# Fitting a nanobody to an IscR family regulator

A helical glutamate, touched by all three binding loops of the starting nanobody, marks this site on the DNA-binding IscR family transcriptional regulator of Demequina lutea. All structures and binding effects here are computed, not measured.

Target: MDALTAPTHRDALRVAALAGDDGVTAGSLSSELKATRAHMLNVLNELETQGFVKGTPAKGRRRPGVGTVYRIQLAKVYAALDELRAWLTGEGEPVSPARETRQTQKGDLS

Starting binder: QVQLQESGGGLVQAGGSLRLSCAASGRSVSTFTMGWYRQAPGKERELVATIGTLGNTDYADSVRGRFTIARDNAKNTVYLQMNSLNPEDTAVYYCNAIPLNSDDGERYNYWGQGTQVTVSS

Backbone model:
């Protein structure tokens, strides 16, 4: 399932978005979402793999006992949401709705 | 950096109500897990209520159903509405803010100075 549509992943992204540049940890998400730290770490790893969050330190530099802070990558999230929007509307032009979306492919599913 | 200032404490008769306020400055309360703690004389400080960034709340069993925590982001303030007070609720009440990048108790918490609540029988 796409990480943007799973309920737990969406909630983790919402909290990360609220945190902004300060970022979130698996521990803070565990407390916020009433879930285990291990579950939140798995969610964060999946989001990181898809590019929706970035962890510091980077994966190869993570060590036991040193917490990772994850920061949302809004440009990546917006791009993925725009792709979903284009798929749902059956077209590929997300720009300037006042100028270009009227009268485009009326009645077709393509 | 966030600074927290509690208000609204005082003396109240058993069965009465009080509303505590925690005004924050420096940063928005919307980016913290906010909470109320209390400490009675000779006892350890205990958690009373929390409110998360998504609005989820949690309460100590001893206050559930009587106390309500709420956050007003526009006023940058957190409230604790305390109803059906009894003498065992007598304590100093502290506001607390925990950042989302905090690592399980290893990060700095922010605390207010406390406000005294005294419930007479």
């Amino acid at each position: 399932m796409d990480a943007l549509t799973a309920p737990t992943h969406r909630d983790a992204l919402r909290v990360a978005a609220l945190a902004g540049d300060d970022g979130v940890t698996a521990g803070s998400l565990s407390s916020e979402l009433k879930a285990t730290r291990a579950h939140m770490l798995n969610v964060l790893n999946e989001l990181e793999t898809q590019g929706f969050v970035k962890g510091t330190p980077a994966k190869g530099r993570r060590r036991p006992g040193v917490g990772t802070v994850y920061r949302i990558q809004l440009a990546k999230v917006y791009a993925a949401l725009d792709e979903l929007r284009a798929w749902l509307t059956g077209e590929g032009e997300p720009v300037s709705p006042a100028r270009e979306t009227r009268q485009t492919q009326k009645g077709d599913l393509s | 950096q966030v600074q927290l200032q509690e208000s609204g404490g005082g003396l109240v008769q058993a069965g009465g109500s009080l509303r505590l306020s925690c005004a924050a400055s420096g940063r928005s309360v919307s980016t913290f897990t906010m909470g109320w703690y209390r400490q009675a004389p000779g006892k350890e400080r205990e958690l009373v209520a929390t409110i998360g960034t998504l609005g989820n709340t949690d309460y100590a069993d001893s206050v559930r159903g009587r106390f309500t925590i709420a956050r007003d982001n526009a006023k940058n303030t957190v409230y604790l509405q305390m109803n059906s007070l009894n003498p065992e609720d007598t304590a100093v009440y502290y506001c607390n803010a925990i950042p989302l990048n905090s690592d399980d108790g290893e990060r700095y918490n922010y605390w207010g100075q406390g406000t005294q609540v005294t419930v007479s029988s």

Numbering is sequential along each chain, with no antibody scheme. The glutamate is target E32. Each candidate is built on and compared with the template, the best design so far.

## Candidate 1

Problem: Imagine the starting binder with D58Y/D103V. How would its affinity compare?

Solution: Predicted affinity is lower. Binder D58, in CDR2, forms a salt bridge with target K34, while D103, in CDR3, only grazes the target. Losing that bridge may matter, but the candidate has no reliable pose.

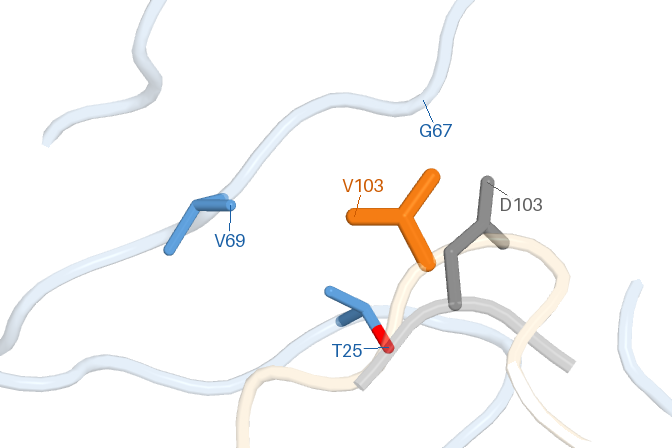
D103V near target T25, G67 and V69, with the old side chain gray, the new one orange and the target blue. Here and below, any dashes link polar atoms that lie close in one sampled model; a bond that most other predictions lack is treated as absent in the text.

## Candidate 2

Problem: What happens to binding with N56Q/L100K/D103W?

Solution: Predicted binding falls sharply. The template's L100, in CDR3, rests against target V15, A19, V24 and E32. A charge probably suits this largely nonpolar patch poorly, though three mutations and an uncertain pose leave the cause open.

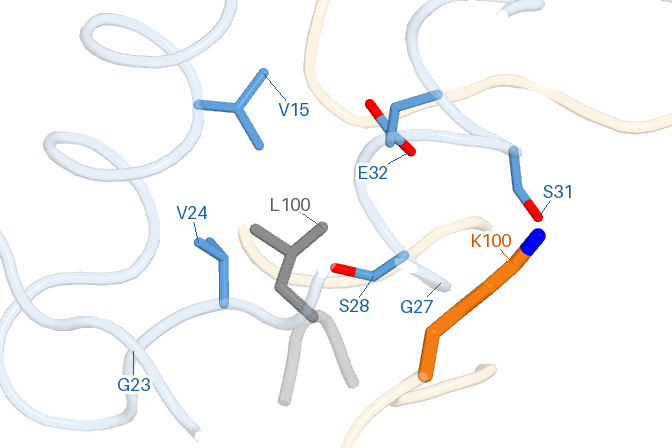
L100K overlaid on the template's pose, near target V15, V24 and E32.

## Candidate 3

Problem: True or false: D58W/S102F would boost affinity.

Solution: False; computed affinity drops steeply, with no dependable pose. Tryptophan cannot keep the salt bridge to target K34, and phenylalanine may disturb CDR3 where the backbone of S102 hydrogen-bonds to target T25.

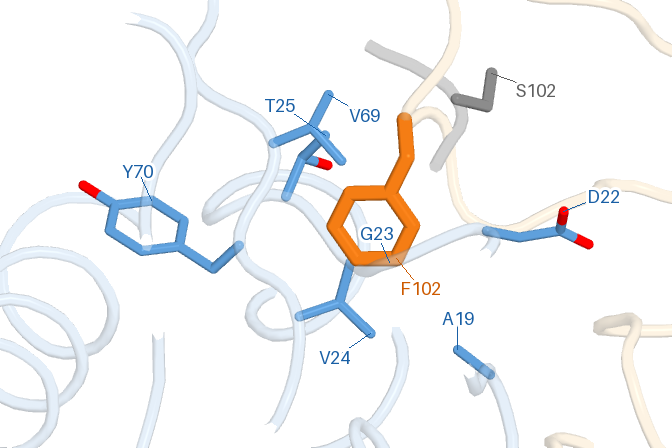
S102F overlaid on the template's pose, near target T25 and V69.

## Candidate 4

Problem: How would a binder differing only by T53Y/N101K compare?

Solution: Expected affinity is far lower, and the pose is unresolved. Binder T53 hydrogen-bonds to target E32, and binder N101 to the backbone of target D22 and G23. Longer side chains may not fit these close polar contacts.

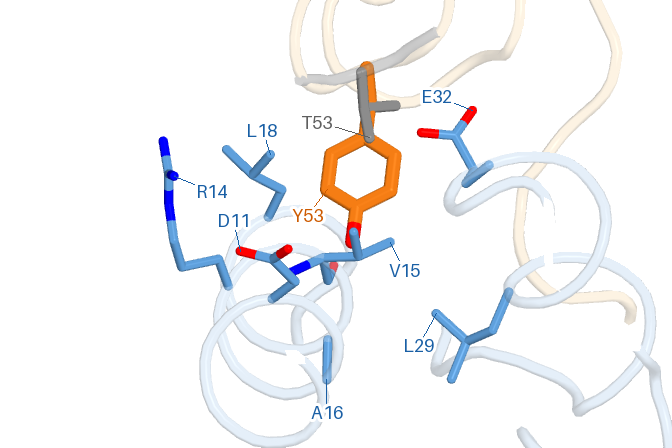
T53Y overlaid on the template's pose, near target V15, L18 and E32.

## Candidate 5

Problem: Suppose T53N/S102I is introduced. What happens to binding?

Solution: Modelled binding decreases greatly. Asparagine is polar but may miss threonine's geometry against target E32, while isoleucine adds bulk beside target T25. No trustworthy pose supports either explanation.

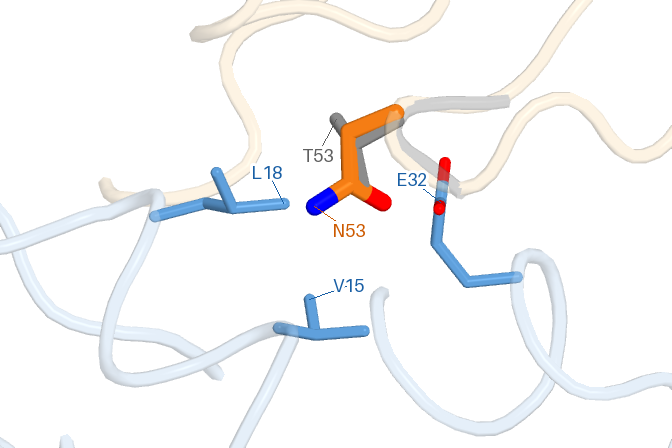
T53N overlaid on the template's pose, near target V15, L18 and E32.

## Candidate 6

Problem: True or false: L54K/D103A/D104K would raise affinity.

Solution: False; predicted affinity is much lower. Binder L54 lies against target R14 and V15, and binder D104 pairs with target R37. Both lysines could be repelled by these arginines, although their placement is uncertain.

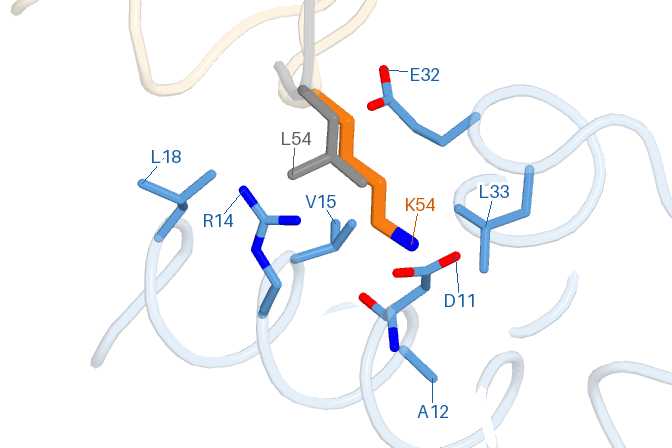
L54K overlaid on the template's pose, near target D11, R14 and V15.

## Candidate 7

Problem: Imagine a version carrying G52F/D58W. How would its affinity compare?

Solution: Computed affinity is higher, and this becomes the template. Where glycine hardly reaches the target, binder F52 packs against target S31 and E32. W58 gives up the salt bridge without finding a lasting partner. Binder N56 also loses its hydrogen bond to target E32, and binder L100 its contact with target V24. The added packing plausibly outweighs these losses, though neither mutation is tested alone.

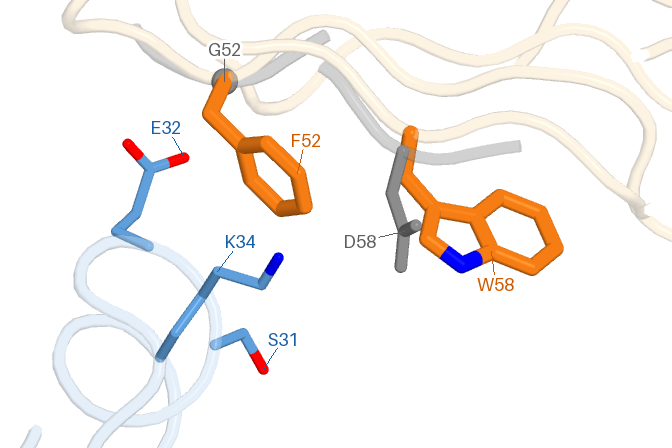
G52F/D58W with target S31, E32 and K34.

## Candidate 8

Problem: What does introducing T53V/L100Q do to binding?

Solution: Predicted binding weakens greatly, with no settled pose. Valine keeps threonine's shape but lacks a hydroxyl for target E32, and glutamine brings a polar amide toward target V15 and A19. Either could be costly.

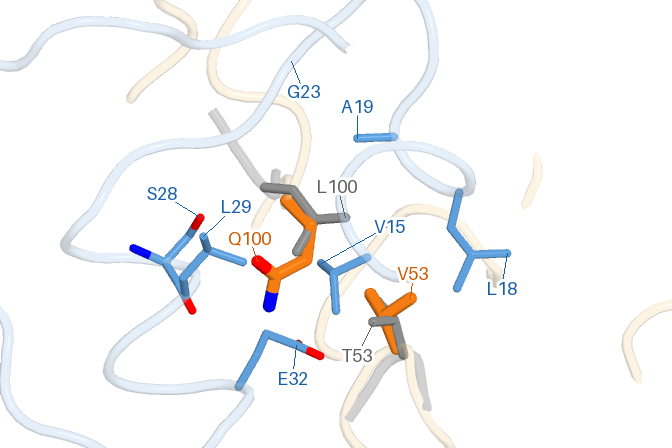
T53V/L100Q overlaid on the template's pose, near target V15, A19 and E32.

## Candidate 9

Problem: True or false: T53W/N56K would boost affinity.

Solution: False; modelled affinity plunges. Binder N56 now only skims target E32 and K34, so replacing the closely engaged T53 with a large ring seems the likelier cause. The pose is too uncertain to tell.

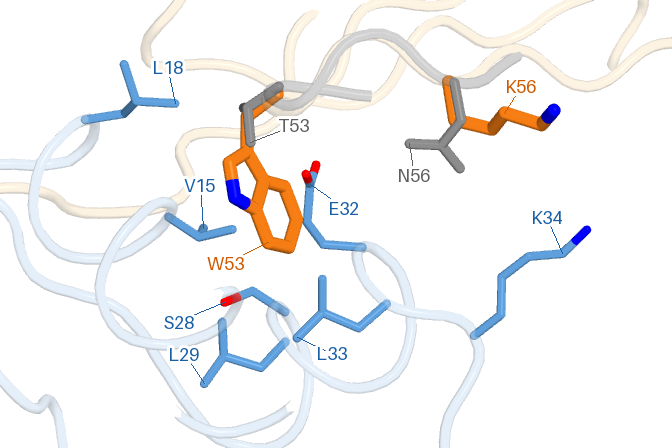
T53W/N56K overlaid on the template's pose, near target E32 and K34.

## Candidate 10

Problem: How would a version with T31S/Y108D compare?

Solution: Expected affinity is higher, and both mutations carry forward. In CDR1, T31 only brushes target L18, whereas serine hydrogen-bonds to its backbone, perhaps because losing the methyl frees the hydroxyl to turn. Binder position 108 has no stable target contact before or after, but could contribute indirectly.

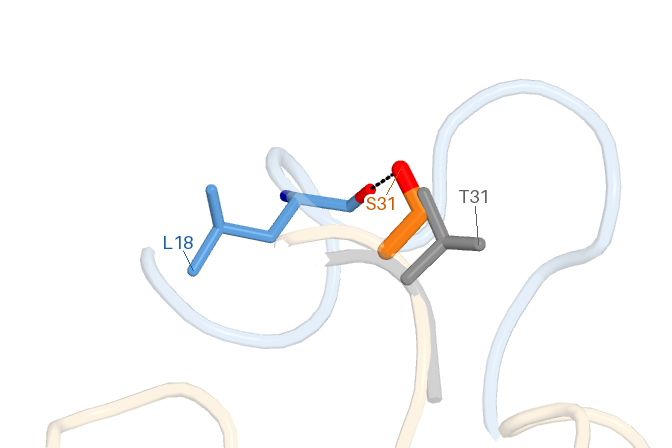
T31S beside target L18.

## Candidate 11

Problem: Suppose the binder receives S31F/N56A/N101K. What happens to binding?

Solution: Computed binding decreases sharply, and no clear pose emerges. The mutations replace side chains that hydrogen-bond to the target backbone at L18 and D22, which may explain the drop.

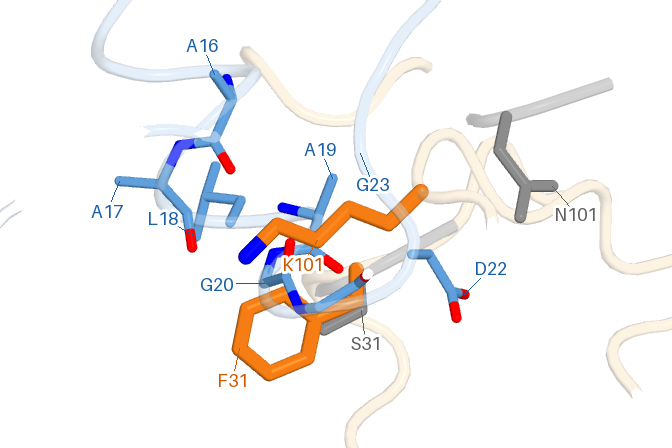
S31F and N101K overlaid on the template's pose, near target L18, D22 and G23.

## Candidate 12

Problem: True or false: S31I/L100M/S102R would raise the binder's affinity.

Solution: False; predicted affinity falls a long way. Binder I31 touches target A19 but loses the bond to L18. Binder M100 keeps its backbone hydrogen bonds, yet trades packing on target V15, A19 and E32 for V24. Binder R102 loses the bond to target T25, and binder N101 leaves target V69. A new backbone bond from binder L54 to target E32 apparently cannot compensate.

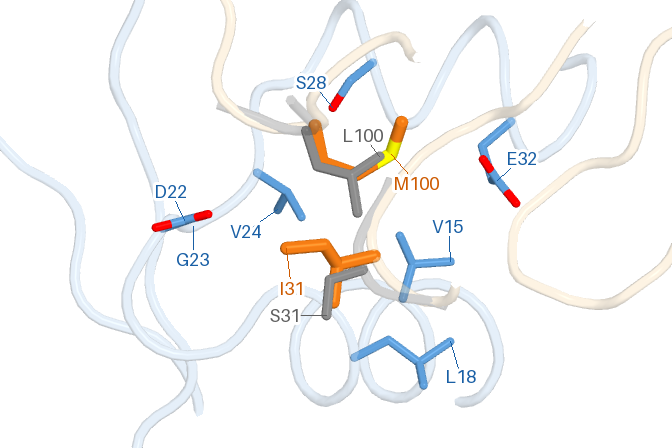
L100M and S31I with target V15, L18, V24 and S28.

## Candidate 13

Problem: Imagine the binder with S30V/S31D. How would its affinity compare?

Solution: Modelled affinity is far lower, without a credible pose. Binder S30 makes little contact, but binder S31 bonds to the backbone of target L18. Charged aspartate cannot donate a hydrogen bond as serine does, a possible cause.

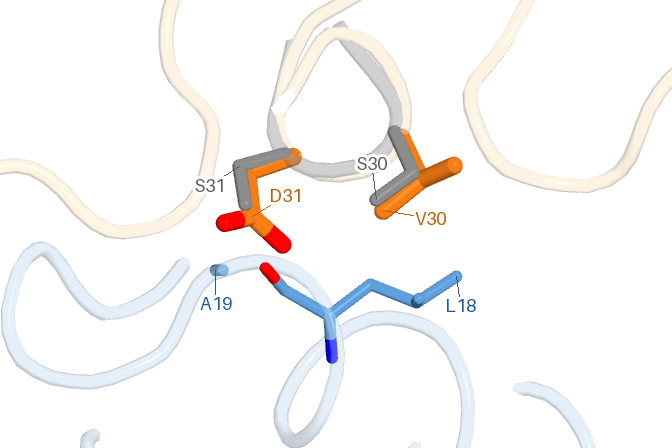
S30V/S31D overlaid on the template's pose, near target L18 and A19.

## Candidate 14

Problem: What happens to binding with S30R/D103E?

Solution: Predicted binding stays about level, and the template is unchanged. The longer side chains turn glancing contacts into packing, binder R30 on target L18 and binder E103 on target G67, with no evident net benefit.

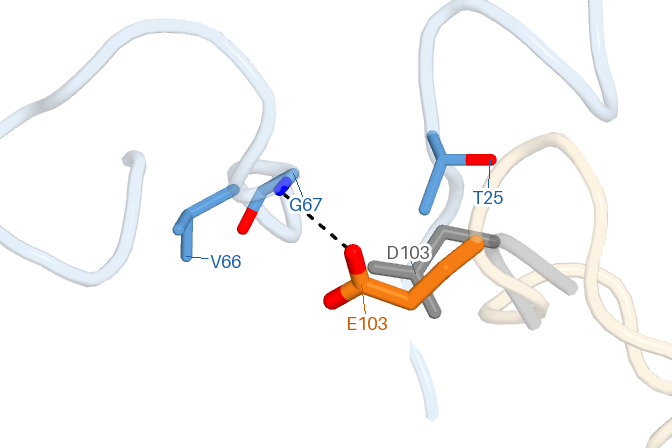
D103E with target T25, V66 and G67.

## Candidate 15

Problem: True or false: R27S/W58D/N109G would boost affinity.

Solution: True, computed affinity goes up, and this becomes the template. Binder D58 regains its salt bridge with target K34, while R27S removes one with target D22. Binder position 109 has no persistent target contact either way. The contacts alone do not explain why this exchange is favorable.

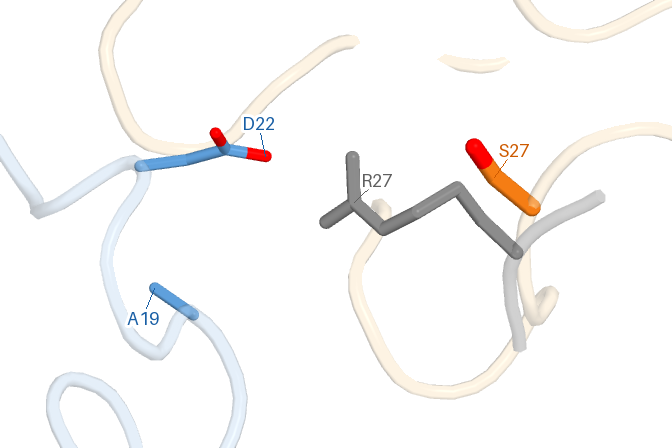
R27S with target A19 and D22.

## Candidate 16

Problem: How would a binder differing only by L54R/D58E compare?

Solution: Expected affinity is lower. Binder R54 forms a salt bridge with target D11 and touches V15 and L33, but loses leucine's packing on target R14. Binder E58 keeps the bridge to target K34. Ordering and desolvating longer charged side chains may cost more than their contacts return.

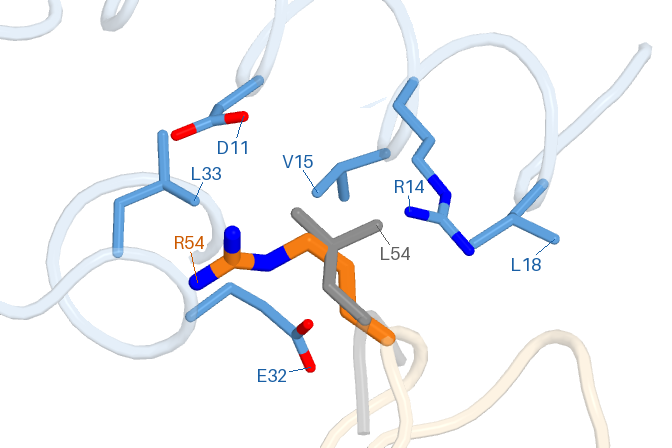
L54R with target D11, R14, V15 and L33.

## Candidate 17

Problem: Suppose S30M/L54V is introduced. What happens to binding?

Solution: Predicted binding decreases. Binder M30 gains packing on target L18, but V54 scarcely reaches the helix where leucine meets target D11, R14 and V15. Valine is probably too short.

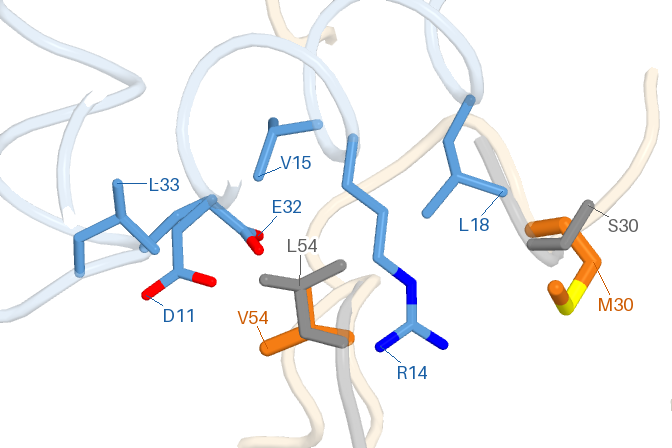
S30M/L54V with target D11, R14, V15 and L18.

## What this target wants

The best design is candidate 15, which carries R27S/T31S/G52F/Y108D/N109G relative to the start. It is predicted to bind far better, with a confidently modelled interface.

Final binder: QVQLQESGGGLVQAGGSLRLSCAASGSSVSSFTMGWYRQAPGKERELVATIFTLGNTDYADSVRGRFTIARDNAKNTVYLQMNSLNPEDTAVYYCNAIPLNSDDGERDGYWGQGTQVTVSS

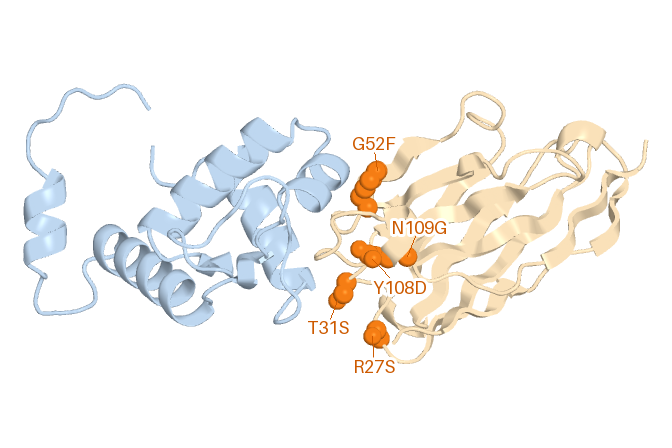
The final complex, with the target pale blue, the binder pale orange and side chains that differ from the start as orange spheres.

The predictions favor surrounding target E32 with hydroxyls from binder T33 and T53 and an aromatic ring at binder position 52. They favor leucines at binder positions 54 and 100, both against target V15. Small polar binder residues supply hydrogen bonds: S31 to target L18, N101 to target D22 and G23, and S102, through its backbone, to target T25. Binder D58 pairs with target K34, though one improved design does without it, and binder D103 bonds to the backbone of target G67.

The predictions disfavor replacing binder T53, L54 or L100, and enlarging binder positions 31, 101 or 102. Extra packing from binder position 30 shows no clear benefit. Because every candidate combines mutations, these single-position preferences remain inferences.